Mutating a minibinder against a bacterial PIN domain protein

The binder covers a largely helical surface of a bacterial PIN domain-containing protein, where aliphatic and aromatic side chains lie among acidic and basic ones, with several loops alongside.

Target sequence: MTYRADHFTALVDACVLADVFKRNLLLHLAEAELFRPRWSPQILDETERAIKKITKGEANGAKQRAAIERAFRDACVTGHEPHIPALTLPDAGDRHVLAAAIHTNAQVLVTDNLKDFPPEELVKFGIELKSPDEFIADTITLHEQTAFSALKCMRTGYQNPALSTSKIIQFAESRGLLKTALLLKEYEQYW

Starting binder sequence: SYRELILLLLFLMLQMDFYLEEYLEFNKKGKSPKDVKEFRKMFNFFDEQFDYIAEKIDEEEKQ

A model of the two together, with the target as the first chain:
């Protein structure tokens, strides 16, 4: 019997969701039921603002947020705010992220802001900290057949034109997903 | 199917972002207006497809 990863929960931080490429990789893996994504309304608010800043208002962050919400209606964590005052982090503005992870019993917090989440604070709640590169690569390695099937679907889902494997590997490298890029290159013939 | 529409929506977002990134990079480097206009044109094409797919998703949810 194959292991079912739909019991594995990851809280995804706004910096990851605001990067469309990292988001797309994660959400295609989640749609394949390799993990359960979670976020909060405040994380989505921050995502929307980050998209506006990164794209200088040229992208519609509200439209992207709505698409994320449509794709994963059960992913939104609410009721976590009472945890916030008791948490200790280098930036008080990051407490809501950890609070959401605690409230939803997430096993992993996925963020590029690793120094903002000291492991000694997260381990108190049984939460592991991972970069998106580490999390995506680990997820692929644990579920190779299903993961590469999902990535093939991502690459070929719009066939006019479909993205090439080399283009996706280049995106992964340019976005700092170096471990993931090496895996994608090694298994290029399977996706 | 509903799942296929969701996956296509996510793909369209990726395509739009790729062309928007190229637009912003060319604009920052002072590239020719013709090149910048071409990337904006591709962004707008995918944005129209996005709206169409989002409408189909909303229709599927009502059924």
């Amino acid at each position: 019997m194959t292991y079912r990863a739909d019991h594995f929960t990851a809280l995804v931080d706004a910096c990851v969701l605001a990067d469309v490429f990292k988001r797309n990789l994660l959400l295609h893996l989640a749609e394949a039921e390799l993990f359960r994504p979670r976020w909060s309304p405040q994380i989505l608010d921050e995502t929307e603002r980050a998209i506006k800043k990164i794209t200088k208002g040229e992208a519609n962050g509200a439209k992207q947020r709505a698409a994320i919400e449509r794709a994963f209606r059960d992913a939104c964590v609410t009721g976590h705010e009472p945890h916030i005052p008791a948490l200790t982090l280098p930036d008080a503005g990051d407490r809501h992220v950890l609070a959401a992870a605690i409230h939803t019993n997430a096993q992993v917090l996925v963020t590029d802001n690793l120094k903002d989440f000291p492991p000694e604070e997260l381990v108190k709640f049984g939460i592991e900290l991972k970069s998106p590169d580490e999390f995506i690569a680990d997820t692929i390695t644990l579920h190779e057949q299903t993961a590469f099937s999902a990535l093939k679907c991502m690459r070929t889902g719009y066939q006019n034109p479909a993205l090439s494997t080399s283009k996706i590997i280049q995106f992964a490298e340019s976005r700092g997903l170096l471990k993931t890029a090496l895996l994608l290159k090694e298994y290029e013939q399977y996706w | 199917s509903y799942r296929e529409l969701i996956l296509l929506l996510l793909f369209l977002m990726l395509q739009m972002d790729f062309y928007l990134e190229e637009y912003l990079e060319f604009n920052k480097k002072g590239k020719s207006p013709k090149d910048v206009k071409e990337f904006r044109k591709m962004f707008n094409f995918f944005d129209e497809q996005f709206d169409y797919i989002a409408e189909k998703i909303d229709e599927e949810e009502k059924q």

The 63-residue binder meets this surface with two helices. Each trial mutates the best design so far, the incumbent. All structures and outcomes are computed predictions, and none has been confirmed by experiment.

Trial 1. Leu10→Thr/Phe18→Met/Gln49→Val leaves a weaker predicted binder. In the incumbent, Leu10 lies against target Leu27 and His28, Phe18 meets target Lys167 and Phe171, and Gln49 grazes target Tyr158. The variant cannot be placed reliably, so lost nonpolar packing is only a plausible explanation.

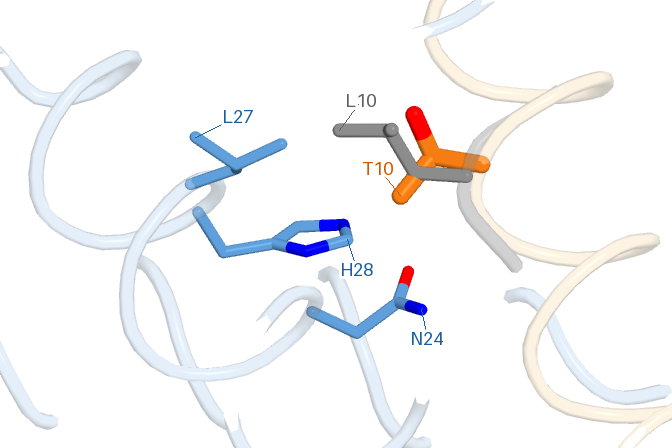
Leu10→Thr beside target Asn24, Leu27 and His28, with the old side chain gray, the new one orange and target residues blue. Each close-up shows one of several predicted models, with close polar atoms joined by dashes; some don't hold up in repeat predictions, and the text doesn't count them.

Trial 2. The predicted effect of Phe46→Asp on binding is negative. This second-helix phenylalanine rests on target Tyr158. No dependable complex emerges with aspartate, which is probably a poor partner for that ring.

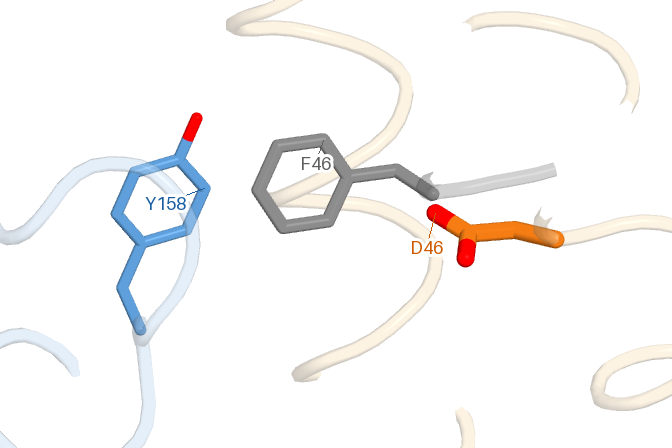
Phe46→Asp with target Tyr158.

Trial 3. After Leu7→His/Gln15→Phe/Phe18→Tyr, modelled binding moves downward from the incumbent. Along the first helix, Leu7 touches target Glu31, Gln15 brushes target Pro161 and Leu163, and Phe18 reaches target Phe171. The variant's position is uncertain, and the three effects cannot be separated.

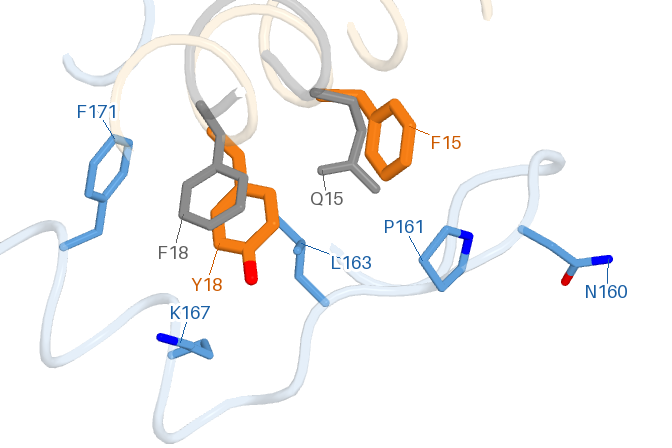
Gln15→Phe/Phe18→Tyr near target Pro161, Leu163, Lys167 and Phe171.

Trial 4. Judged against the incumbent, the Leu9→Phe/Phe50→Ser/Ala54→Pro variant's predicted hold is looser. Binder Leu9 and Phe50 both cover target Ala67, while Ala54 just reaches target Arg70. Serine gives up bulk and proline may distort the second helix, though there is no trustworthy structure to check this against.

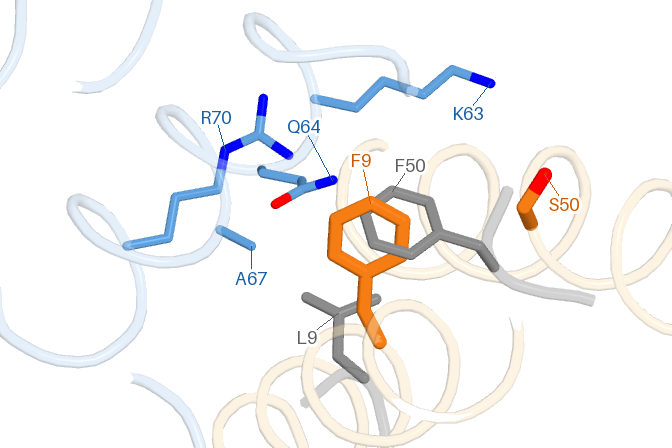
Leu9→Phe/Phe50→Ser with target Lys63, Gln64, Ala67 and Arg70.

Trial 5. Once Asp47→Asn is introduced, the design is expected to bind more weakly. Binder Asp47 forms a salt bridge with target Lys63. The variant has no reliable placement, but since asparagine is nearly the same size, the missing charge is the likely cause.

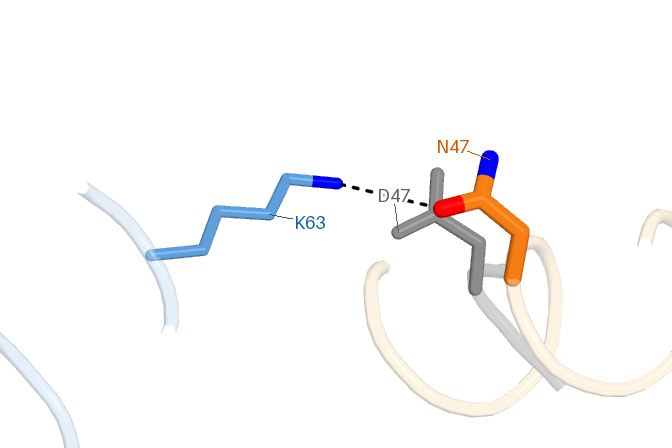
Asp47→Asn with target Lys63.

Trial 6. Phe11→Arg leaves a much stronger predicted binder, which replaces the starting design as incumbent. Where phenylalanine leans on target Tyr158, arginine lies along target Cys153 and Gly157 and hydrogen-bonds to the Cys153 backbone. A long, flexible donor seems suited to the carbonyls near this helix end. Elsewhere, binder Tyr2 and Arg3 gain polar contacts with target Arg73 and Glu33, respectively, while binder Leu8 leaves Tyr158.

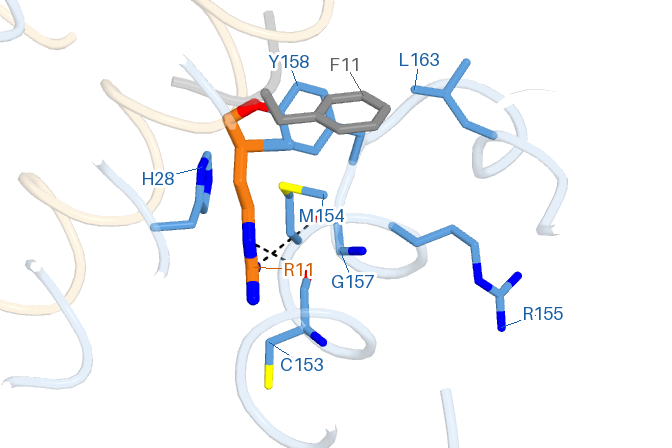
Phe11→Arg among target Cys153, Met154, Gly157 and Tyr158.

Trial 7. The computed effect of Met16→Gln is strongly negative. Methionine only skims target Lys63, and glutamine finds no lasting partner. Binder Leu14 and Phe50 lose touch with target Tyr158 and Ala66, respectively, but other contacts form, so the contacts do not explain a drop this large.

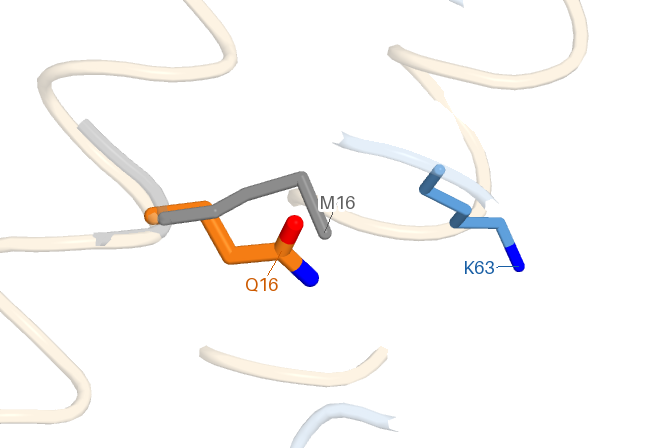
Met16→Gln near target Lys63.

Trial 8. With Leu20→Gln/Asp47→Ser/Ile57→Ala, modelled binding moves sharply downward. In the incumbent, Leu20 sits on target Thr55 and Glu58, Asp47 pairs with target Lys63, and Ile57 leans on target Arg70. The variant cannot be positioned with confidence, perhaps because these separate supports all weaken together.

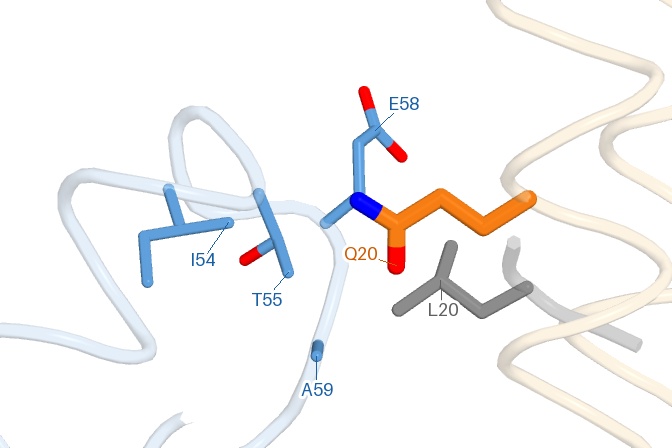
Leu20→Gln with target Ile54, Thr55, Glu58 and Ala59.

Trial 9. Against the incumbent, the Asp17→Ile variant's predicted hold is far looser. Binder Asp17 touches target Val20, forms a salt bridge with target Arg23 and hydrogen-bonds to target Asn24 and Gln64. Isoleucine can satisfy none of those polar groups, which probably explains why no convincing complex emerges.

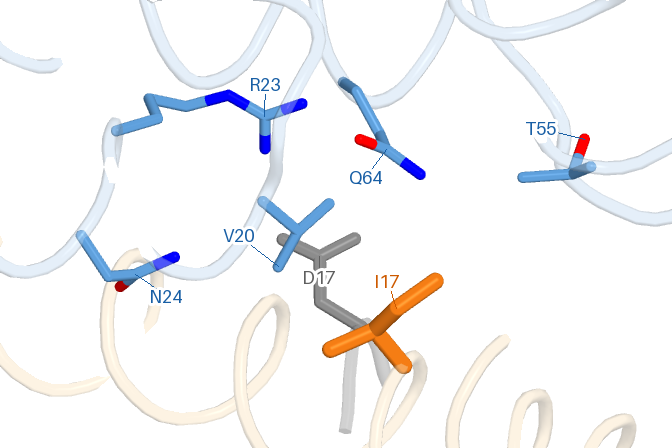
Asp17→Ile among target Val20, Arg23, Asn24 and Gln64.

Trial 10. Once Leu10→Met/Phe39→Leu/Ala54→Leu is introduced, predicted binding becomes much weaker. Binder residue 10 shifts from target Glu31 and Ala71 to Leu27 and His28, with a backbone hydrogen bond to target Asn24. Residue 39 loses a faint contact with target Glu58, and Leu54 engages target Arg70 less than alanine does. The binder's Tyr2 and Arg3 contacts gained in trial 6 also go. The binder may be seated differently, but no single mutation can be blamed.

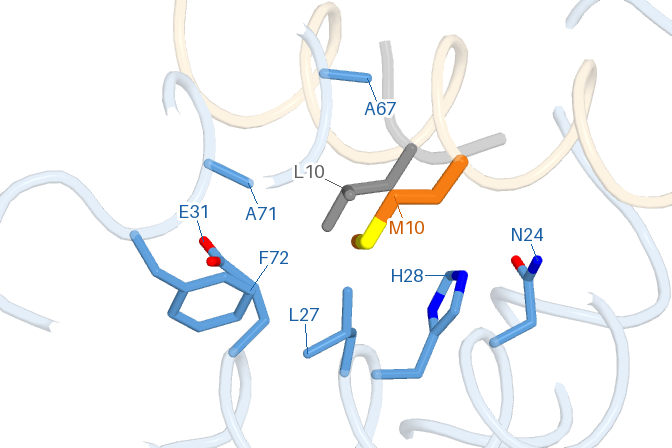
Leu10→Met with target Asn24, Leu27, His28, Glu31 and Ala71.

Trial 11. Leu14→Phe leaves a stronger predicted binder and is carried forward. The ring keeps leucine's contacts with target Asn24 and Tyr158, gives up Met154, and reaches Val20 and Leu163. Its broader face apparently spans this largely nonpolar patch better.

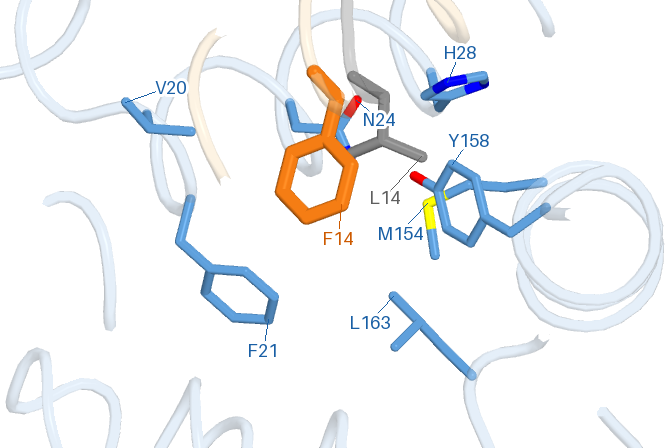
Leu14→Phe among target Val20, Asn24, Met154, Tyr158 and Leu163.

Trial 12. The modelled effect of Tyr2→Arg/Arg3→Lys/Ala54→Ile is positive, and all three join the incumbent. Tyrosine hardly reaches target Arg70, whereas binder Arg2 hydrogen-bonds to its backbone, despite lying against the like-charged target Arg73. Binder Lys3 keeps the salt bridge to target Glu31, and Ile54 covers target Ala66 as well as Arg70. Either the hydrogen bond or the wider packing could account for the gain.

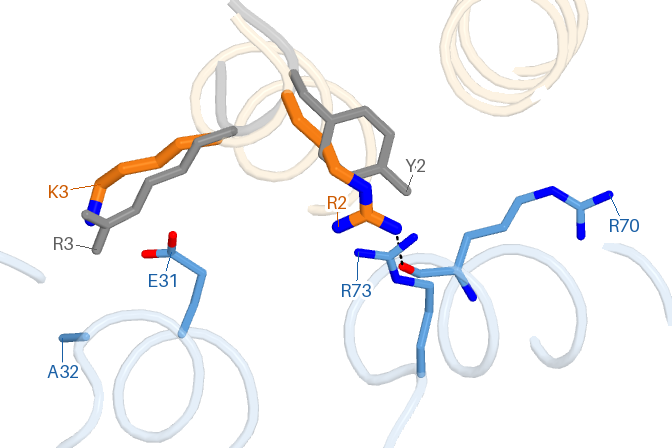
Tyr2→Arg/Arg3→Lys with target Glu31, Arg70 and Arg73.

Trial 13. After Leu7→Arg/Asn27→Gln/Glu61→Asp, modelled binding moves upward, and the variant becomes the incumbent. Binder Arg7 lies against target Glu31 as leucine does, but adds a salt bridge. Binder residue 27 has no persistent contact in either form, and Asp61 preserves the pairing with target Arg73. The added charge pair is an attractive explanation, although it is not tested alone, and binder Ile6 also gains contact with target Arg70.

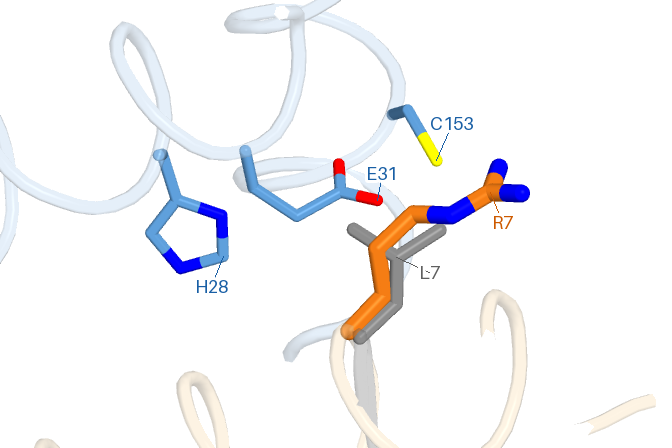
Leu7→Arg with target His28, Glu31 and Cys153.

Trial 14. Judged against the incumbent, the Met13→Ile variant's computed hold is looser. Both side chains touch target Gln64 and Ala67, but isoleucine trades target Arg23 for Lys63. Methionine's longer, unbranched chain may bridge the two target helices more effectively.

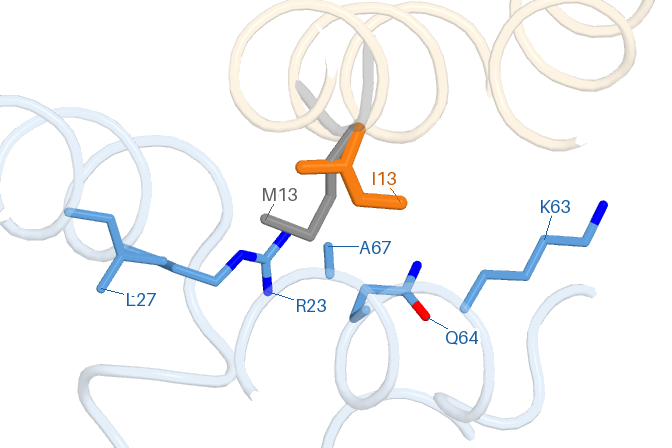
Met13→Ile among target Arg23, Lys63, Gln64 and Ala67.

Trial 15. Once Ile6→Val/Leu20→Val/Glu25→Lys is introduced, the design becomes a weaker predicted binder. Binder Val6 retains target Ala71 but loses Arg70. Binder Val20 keeps target Thr55 and Glu58 and adds Ala59, while residue 25 has no stable partner before or after. Binder Met16, Phe18 and Ile54 also lose contacts, suggesting that the shorter side chains may alter the overall fit.

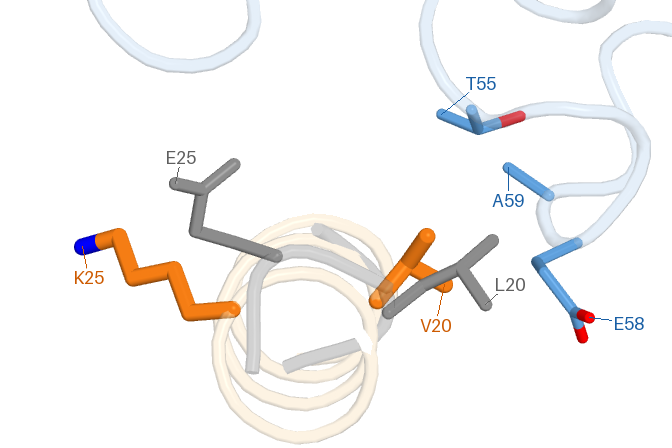
Leu20→Val/Glu25→Lys with target Thr55, Glu58 and Ala59.

Trial 16. Phe14→Leu/Gln15→Ala/Ile54→Met leaves predicted binding weaker. Binder Leu14 contacts target Asn24 and Met154 but gives up the ring's reach to Val20, Phe21, Tyr158 and Leu163. Binder Ala15 loses glutamine's contact with target Tyr158, while Met54 keeps isoleucine's partners. The result agrees with trial 11, though the other mutations may contribute.

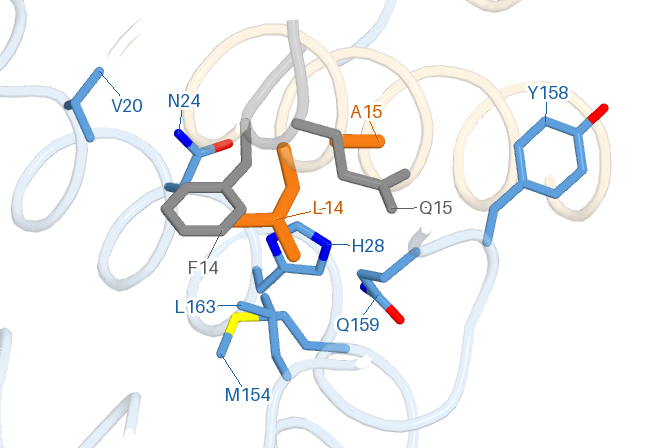
Phe14→Leu/Gln15→Ala near target Val20, Asn24, Met154, Tyr158 and Leu163.

The best design overall comes from trial 13. It carries Tyr2→Arg/Arg3→Lys/Leu7→Arg/Phe11→Arg/Leu14→Phe/Asn27→Gln/Ala54→Ile/Glu61→Asp, has a confidently modelled interface, and is predicted to bind far better than the start.

Final binder sequence: SRKELIRLLLRLMFQMDFYLEEYLEFQKKGKSPKDVKEFRKMFNFFDEQFDYIIEKIDEEDKQ

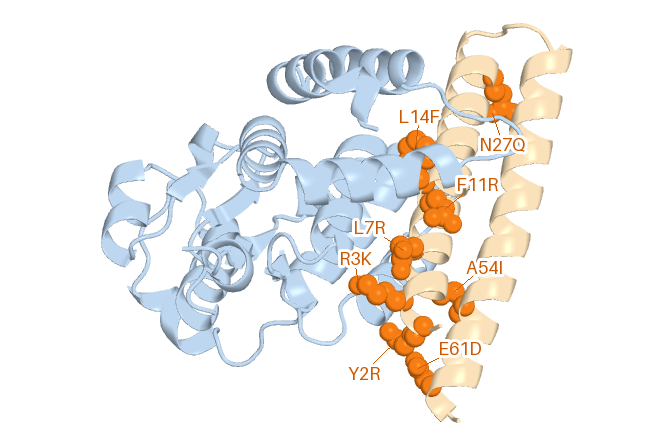
The final complex, with the target pale blue, the binder pale orange and side chains that differ from the start as orange spheres.

The predictions favor a first helix that combines nonpolar packing with well-placed charges. The clearest evidence comes from single mutations in the binder: arginine at 11 beside target residues 153 to 158, phenylalanine at 14 across target Val20, Tyr158 and Leu163, aspartate at 17 against target Arg23 and Gln64, and methionine at 13 and 16. Combined mutations suggest, less firmly, arginine at binder position 2, basic residues at 3 and 7 facing target Glu31, and keeping binder Ile6, Leu10, Phe18 and Leu20.

On the second helix, the predictions favor keeping binder Phe46 and the Asp47 salt bridge to target Lys63. In the best design, binder Phe50 and Ile54 cover target Ala67 and Ala66, and further aspartates at 51, 58 and 61 meet target Lys63, Arg70 and Arg73. The changes to avoid are removing the charge at binder position 17 or 47 and putting polar residues at 16 or 46. Shortening the nonpolar interface residues or placing proline within a helix also appears unfavorable, though both are seen only in combination.